# Mutations in a minibinder designed against a DUF2383 domain-containing protein

The target is a DUF2383 domain-containing protein from a Spirochaetota bacterium.

Target sequence: MNQSTLHNGFTGYRQNVQEADRIMRERMLQCIKKLHEKNLHCLNEAKSHGKEKLFSEIETMHKRLEKFEQEINKQPIAHFKLEGLDQSDEDKLKMIEEKIERLAQECGDIIDNLSCSQVDTHIIEQYTRIASHLRLAERLYHERMMILKKAMVFG

Starting binder sequence: MEEEVLEAAEEIEEILEEGDVDPDDYDRILSRLDELIEELEDGDEDLRDALKDLREAAAYARENGGSAAVALLPQVRTYIFVLR

Predicted structure:
């Protein structure tokens, strides 16, 4: 079979906006679910070690993850038209998605390396790093949705 | 141009890591951010918006101090992370 008869599977938004969007949302929800699980583990460890100073940070993180998860899940059912996105839009979406995934992965790495044997101020500092990463990821997710809505305008 | 923004973010990180950030330090940070935002006026809109977000955070930290000032460093580090 030569290359002139093959249809390369395109994963970009210009080939199948609906599928690309679904895949990205599922990846984000999976990352958030993992962070929820790790945050609960941190809560249980903090309780076992009597580290009450951490409870506020862990509770705040839980609420932040819930909010982000709800934002992703409430995306309306919509039809997307390819003609609403140009190559520049697709390039932006790819960069945004890469940044969001890197931020989410780093959050997971940070929380995986936490231990209640560490000094409380260090643990709180790491929670502050995670919160900052999630804040940017949430903003980038919103920007992503604004770009995708351009495709809906033509539909 | 991402290299120039990364270098600026790293300079800002150094200022913030020394602690006891005074109004002159904030003025330097804000001035550096304004300079970069203007250089990107015709360029990468996403990068320019990121710099505007950072500028807004720095201005808020300058005005409010306390926890707002403490939160600025991790925000700068978040941008360094995504730019690398």
């Amino acid at each position: 079979m030569n290359q002139s008869t093959l249809h390369n599977g395109f994963t970009g938004y210009r080939q199948n906006v609906q599928e690309a969007d679904r895949i990205m949302r599922e990846r984000m929800l999976q990352c958030i679910k993992k962070l929820h699980e790790k945050n609960l583990h941190c809560l249980n460890e903090a309780k076992s070690h009597g580290k009450e100073k951490l409870f506020s940070e862990i509770e705040t993180m839980h609420k932040r993850l819930e909010k982000f998860e709800q934002e992703i899940n409430k995306q309306p059912i919509a039809h997307f038209k390819l003609e609403g996105l140009d190559q520049s839009d697709e390039d932006k979406l790819k960069m945004i998605e890469e940044k969001i995934e890197r931020l989410a992965q780093e959050c997971g790495d940070i929380i995986d390396n936490l231990s209640c044997s560490q000094v409380d101020t260090h643990i709180i500092e790491q929670y502050t790093r995670i919160a900052s990463h999630l804040r940017l990821a949430e903003r980038l997710y919103h920007e992503r949705m604004m770009i995708l809505k351009k495709a809906m305008v033509f539909g | 141009m991402e290299e120039e923004v990364l270098e600026a973010a790293e300079e800002i990180e150094e200022i913030l890591e020394e602690g006891d950030v005074d109004p002159d330090d904030y003025d330097r940070i804000l001035s550096r951010l304004d300079e970069l935002i203007e250089e990107l006026e015709d360029g990468d809109e996403d990068l320019r918006d990121a710099l505007k977000d950072l500028r807004e955070a720095a201005a808020y930290a300058r005005e409010n101090g306390g926890s707002a000032a403490v939160a600025l460093l991790p925000q700068v580090r978040t941008y360094i992370f995504v730019l690398r």

All structures and effects described here are computational predictions, and none has been tested experimentally.

## D46E and F81G

In the starting binder, D46 of helix 3 lies near the like-charged target E143. F81 of helix 4 rests against target R102, L103 and E106, and its backbone hydrogen-bonds to R102. With both mutated, predicted affinity is much lower, and the binder cannot be placed reliably. Glycine removes the ring and tends to weaken helices, a plausible cause that cannot be separated from D46E.

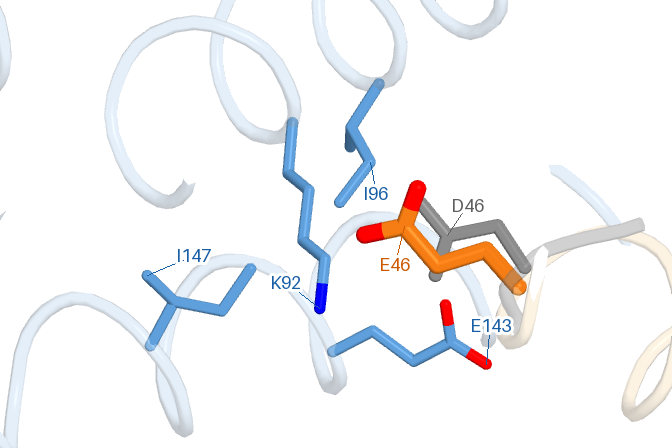
D46E overlaid on the parent's pose, with the old side chain in gray, the new one in orange and target K92, I96, E143 and I147 in blue. Only one of the repeated predictions is pictured each time, with dashes for its possible hydrogen bonds; some don't hold up in repeat predictions, and the text doesn't count them.

## D53N and P74N

Binder D53, in helix 3, forms a salt bridge with target R139. P74, in helix 4, contacts target T128 and R129 and hydrogen-bonds through its backbone to S132. The pair of mutations is predicted to be strongly deleterious, leaving the binding mode uncertain. Neutralizing D53 forfeits the charge pairing, although a polar amide at 74 may also contribute.

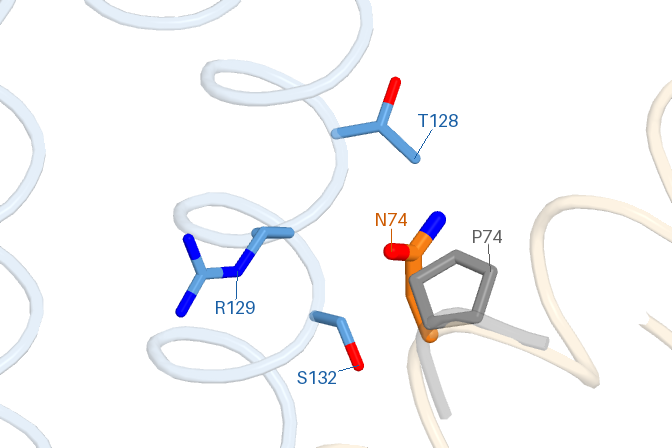
P74N overlaid on the parent's pose, with target T128, R129 and S132.

## A50F and Y79N

Binder A50, in helix 3, only grazes target R139, while Y79, in helix 4, lies against target L136. The variant is a far poorer predicted binder, with no dependable placement. Asparagine may cover the leucine poorly, or the added phenylalanine may crowd the interface.

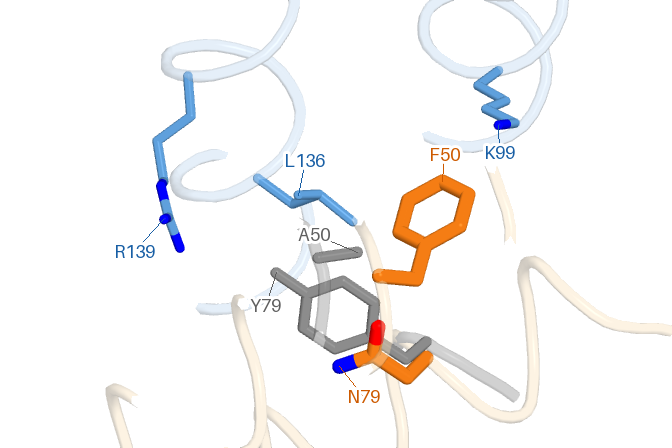
A50F and Y79N, with target K99, L136 and R139.

## P74A

This mutation replaces only binder P74, which touches target T128, R129 and S132. Predicted affinity is higher, and the variant becomes the parent. A74 keeps the T128 contact and the backbone hydrogen bond to S132 but no longer reaches R129. Elsewhere, binder D46 gains a salt bridge with target K92. Alanine restores the backbone NH that proline lacks, so it may regularize helix 4 while staying small enough to fit.

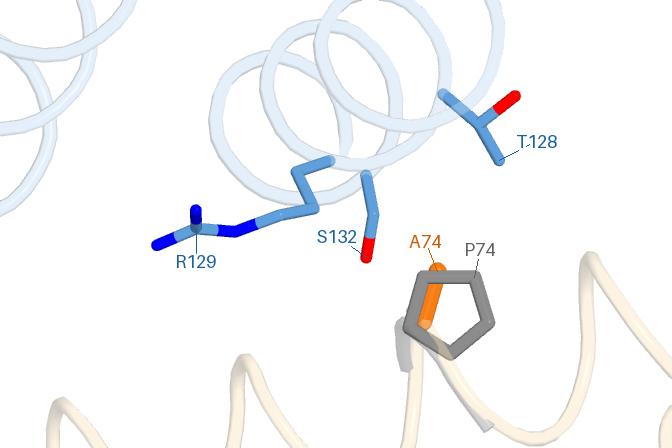
P74A, with target T128, R129 and S132.

## F81L

Leucine replaces the binder's phenylalanine ring that lies against target R102, L103 and E106. The mutation is expected to reduce affinity sharply, and no well-defined complex emerges. Because this change is made alone, it suggests that hydrophobicity is insufficient here and that the broad, flat shape of phenylalanine matters.

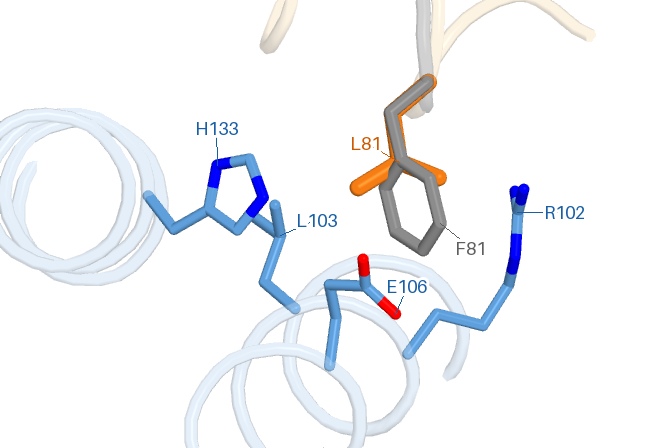
F81L overlaid on the parent's pose, with target R102, L103, E106 and H133.

## D49N and V82A

Binder D49, in helix 3, makes marginal contact with target R139. V82, in helix 4, nestles among target K99, L103 and L136, with a backbone hydrogen bond to R102. The modelled interface deteriorates severely, and the binder's position becomes unclear. Alanine probably underfills the space between the leucines, though the loss of charge at 49 may share the blame.

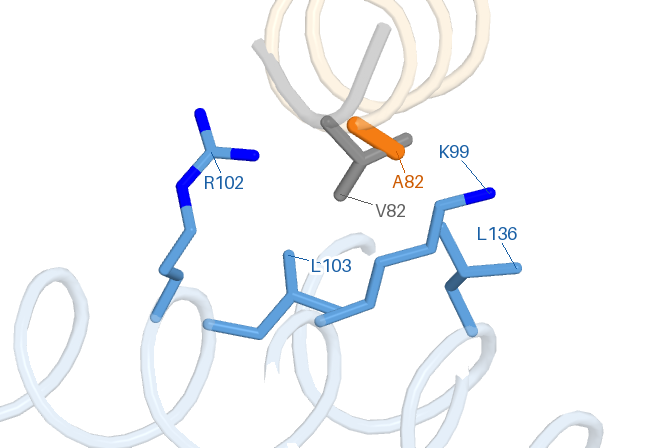
V82A overlaid on the parent's pose, with target K99, R102, L103 and L136.

## D46Y and F81E

Binder D46 now pairs with target K92, touches E143 and hydrogen-bonds through its backbone to R139. Binder F81 still covers target R102, L103 and E106. Mutating both gives much lower predicted affinity and a different binding orientation. Y46 meets target E138, R139 and H142, while E81 forms a salt bridge with R102 but sits near the like-charged E106. The new charge pair apparently cannot make up for the lost ring and K92 bridge.

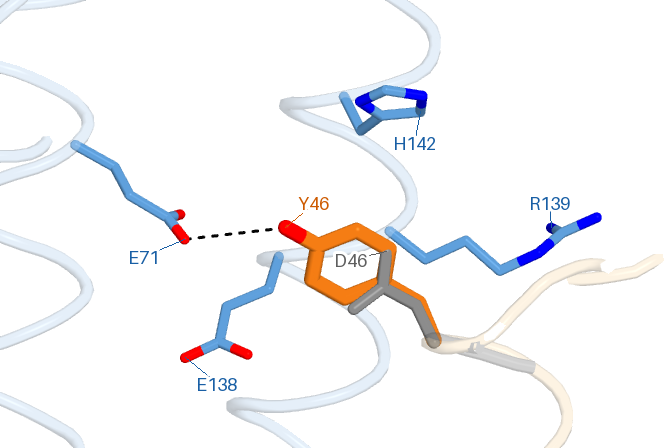
D46Y with the parent overlaid on the variant's pose, showing target E71, E138, R139 and H142.

## R84L

R84, the binder's C-terminal residue, lies just beyond helix 4 and brushes target R102. Its replacement is predicted to be highly deleterious, and the complex is no longer modelled with confidence. So slight a contact does not explain the result.

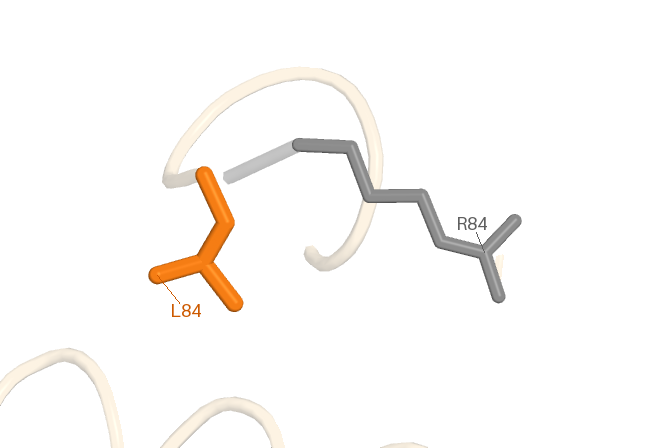
R84L overlaid on the parent's pose, with no target residue near enough to be drawn.

## E2K and F81Y

Binder E2, in helix 1, forms a salt bridge with target K99, and binder F81 faces target R102, L103 and E106. This variant is a much poorer predicted binder whose placement is unresolved. Lysine puts a positive charge where it could repel K99, and tyrosine adds a hydroxyl that may not fit. The two effects cannot be told apart.

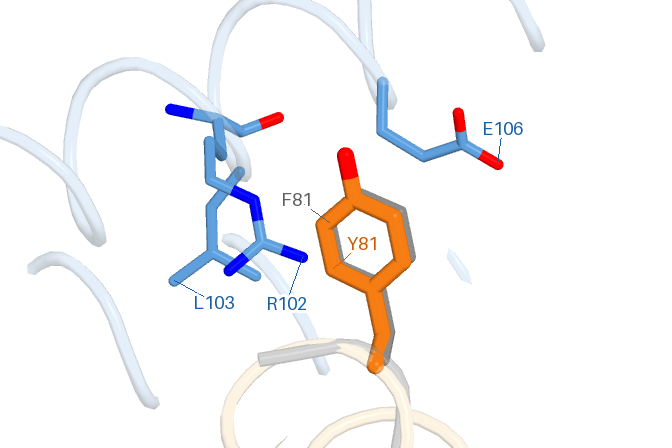
F81Y overlaid on the parent's pose, with target R102, L103 and E106.

## V82W

Tryptophan replaces binder V82, which sits among target K99, L103 and L136. Predicted affinity falls steeply, with no trustworthy arrangement of the two chains. The indole is probably too large for a site that accommodates valine.

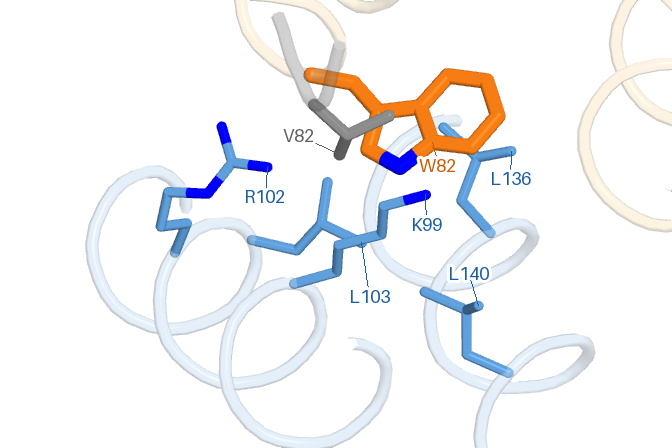
V82W, with target K99, R102, L103, L136 and L140.

## A50L and F81T

These mutations enlarge binder A50, at the fringe of target R139, and shrink binder F81, beside target R102, L103 and E106. The modelled interface deteriorates greatly, and the binder adopts another orientation. L50 contacts target S132, R135 and L136, whereas T81 retains only R102. Threonine seems too small to span the patch, although the leucine could also drive the shift.

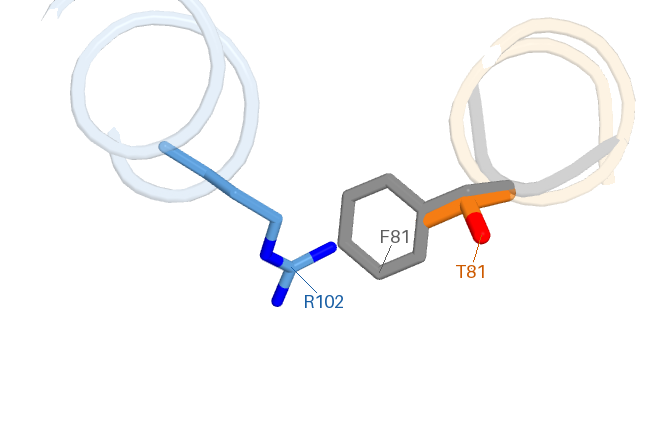
F81T with the parent overlaid on the variant's pose, showing target R102.

## E2S and V82Y

Binder E2 pairs with target K99, and binder V82 touches the same lysine along with L103 and L136. The combination is expected to reduce affinity greatly and yields no reliable complex. Tyrosine may overfill the site, as inferred for tryptophan, while serine also gives up the salt bridge.

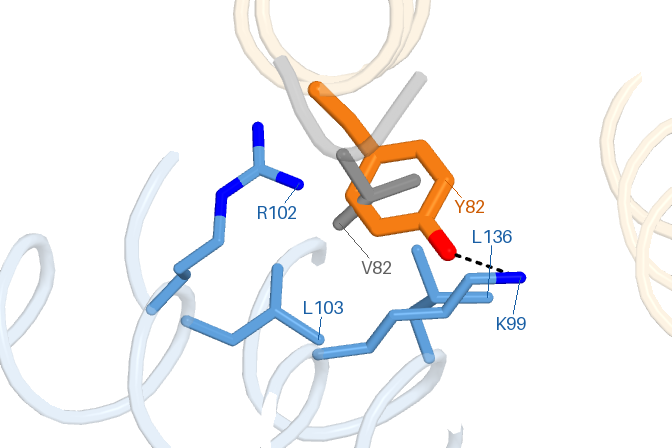
V82Y, with target K99, R102, L103 and L136.

## D53N and F81P

Binder D53 pairs with target R139, and binder F81 engages target R102, L103 and E106. Predicted affinity is far lower, and the binding mode is undetermined. Proline removes the ring and likely distorts the end of helix 4, whose backbone bonds to R102. The cost of D53N itself remains unknown.

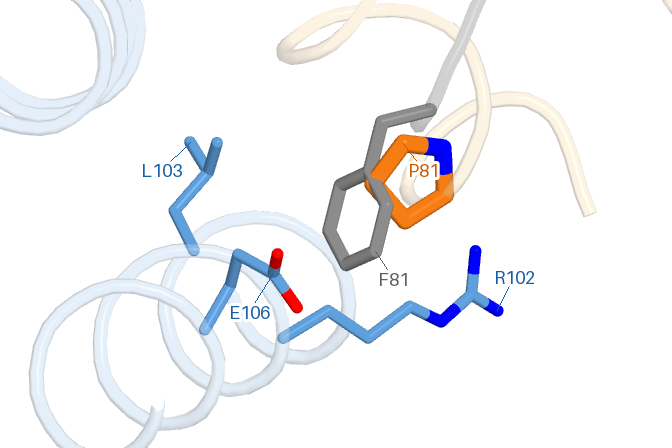
F81P, with target R102, L103 and E106.

## D44E and Y79E

Binder D44 lies in a loop without persistent target contact, while Y79 leans on target L136. Together the mutations are predicted to be very deleterious, leaving the binder without a clear position. A carboxylate is a poor partner for leucine, so Y79E is the likelier cause, though it is not tested alone.

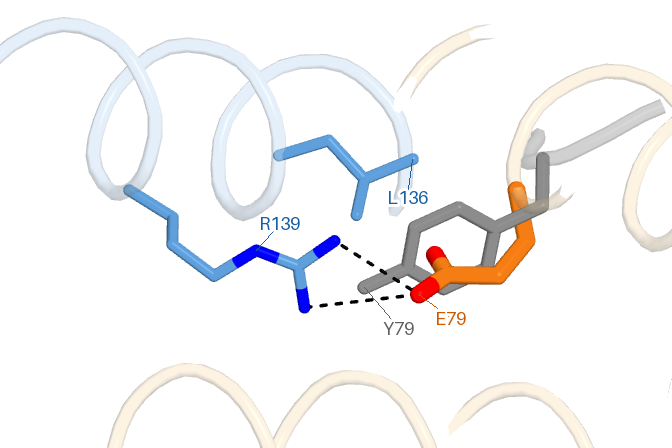
Y79E, with target L136 and R139.

## V70M and L83W

Both positions are in binder helix 4, where V70 just reaches target T128 and L83 has no lasting target contact. The modelled interface improves, and both mutations pass into the parent. M70 extends across target I124, E125 and T128, while W83 makes no consistent contact in this model. The gain comes although binder E2 loses its bridge to target K99 and binder D46 its packing against target E143. The longer, flexible methionine plausibly adds buried surface, but an indirect effect of W83 cannot be excluded.

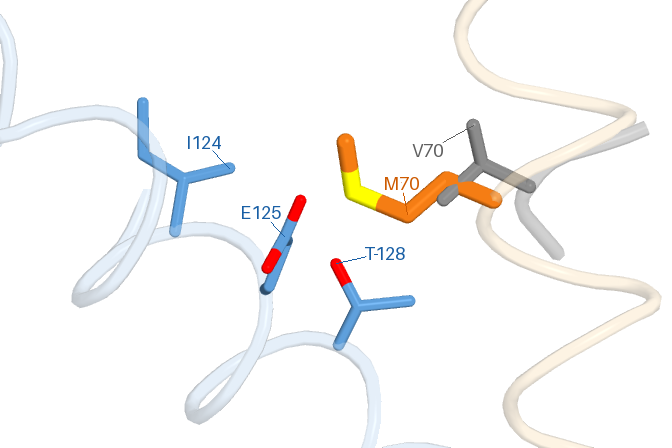
V70M, with target I124, E125 and T128.

## Q75M and F81L

Binder Q75, in helix 4, lightly touches target S132, and F81 keeps its place against target R102, L103 and E106. The variant is a far poorer predicted binder and cannot be positioned with certainty. F81L had the same effect alone in an earlier parent, so it probably suffices here, and little can be said about Q75M.

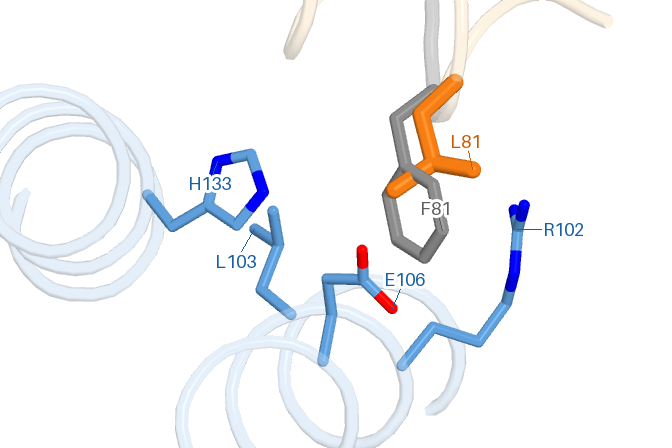
F81L overlaid on the parent's pose, with target R102, L103, E106 and H133.

## M70Q and V82A

Binder M70 lies along target I124, E125 and T128, while V82 contacts target L103 and L136. Predicted affinity is much lower, and the docking arrangement is ambiguous. Both mutations reduce nonpolar surface. This second large loss involving V82A fits the idea that alanine is too small, without isolating it.

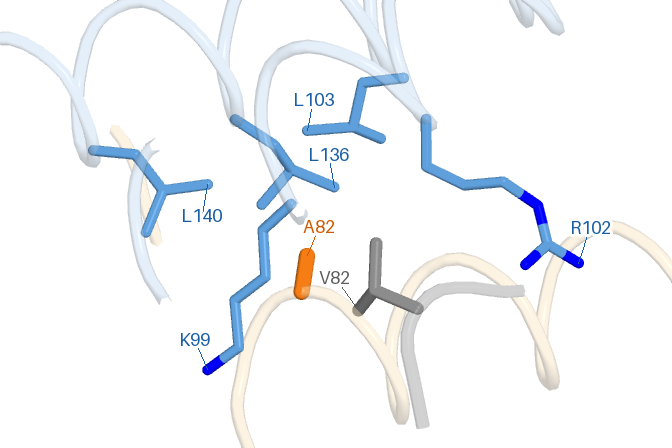
V82A, with target K99, R102, L103, L136 and L140.

## E4V and T78S

Binder E4, in helix 1, has no regular target contact. T78, in helix 4, hydrogen-bonds to target S132 and H133 and touches L136. The pair is expected to enhance affinity, and both are carried forward. V4 stays out of the interface. S78 rests against S132 and hydrogen-bonds to H133, including its backbone, but no longer touches L136. Binder F81 gains contact with target H133, and the binder's E2 and D46 recover their contacts with target K99 and E143. Dropping the threonine methyl may let the helix settle closer, although E4V could contribute indirectly.

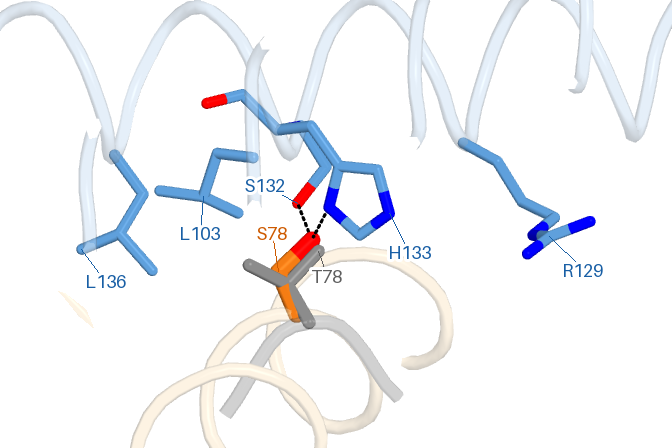
T78S, with target L103, R129, S132, H133 and L136.

## E45P and R77E

Neither binder E45, in helix 3, nor R77, in helix 4, contacts the target consistently in the parent. The mutations are predicted to be strongly deleterious, and the parent is retained. P45 makes no stable contact, E77 skims target R129, and binder E2 loses its bridge to target K99. These small changes do not account for the drop. Proline may perturb helix 3, or E77 may be repelled by target E125, which paired with R77 in the starting design.

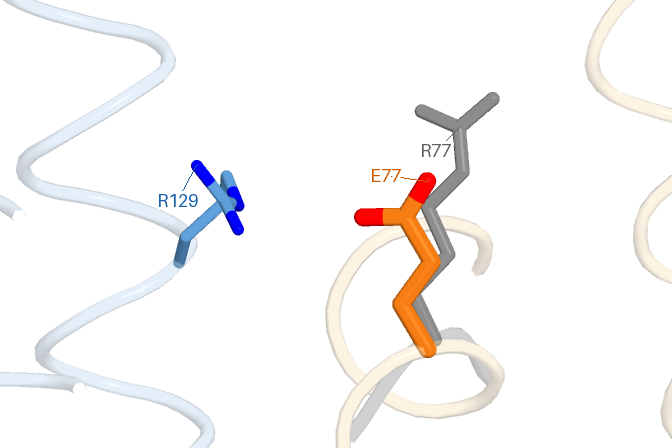
R77E, with target R129.

## The best design and what the target favors

The best design carries E4V, V70M, P74A, T78S and L83W. It is a far better predicted binder than the start, with a confidently modelled interface.

Final binder sequence: MEEVVLEAAEEIEEILEEGDVDPDDYDRILSRLDELIEELEDGDEDLRDALKDLREAAAYARENGGSAAMALLAQVRSYIFVWR

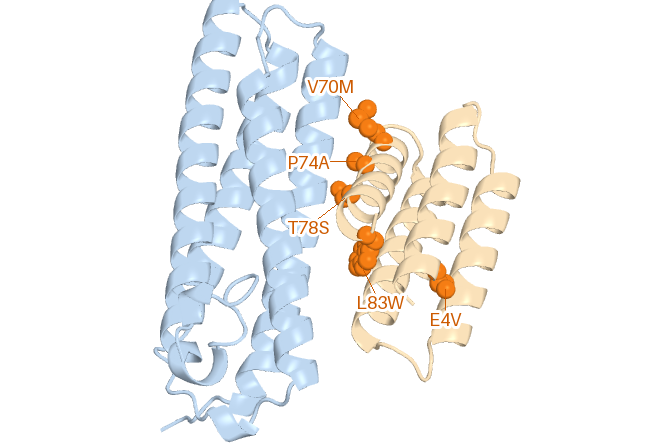
The whole final complex, with the target in pale blue, the binder in pale orange and side chains that differ from the start as orange spheres.

The predictions favor an interface carried by binder helix 4. Position 81 prefers phenylalanine against target R102, L103, E106 and H133, and position 82 a compact hydrophobe, valine, among target K99, L103 and L136. The backbone at both positions hydrogen-bonds to R102. Binder Y79 covers target L136, joined in the final model by W83.

Nearer the start of this helix, the models favor alanine over proline at 74, beside target T128. With less certainty, because each came with another mutation, they favor methionine at 70, against target E125 and T128, and a small hydroxyl side chain at 78, bonding to target H133.

Around this core, acidic binder residues meet basic target residues: E2 pairs with K99, D44 and D46 with K92, and D53 with R139. Their individual contributions are not isolated.

The clearest changes to avoid are F81L, V82W and the unexplained R84L, each strongly deleterious alone in the predictions. Other replacements at 81 and 82, asparagine or glutamate at 79, larger residues at 50, neutralization of D53, and E45P with R77E are also disfavored, on the weaker evidence of paired mutations.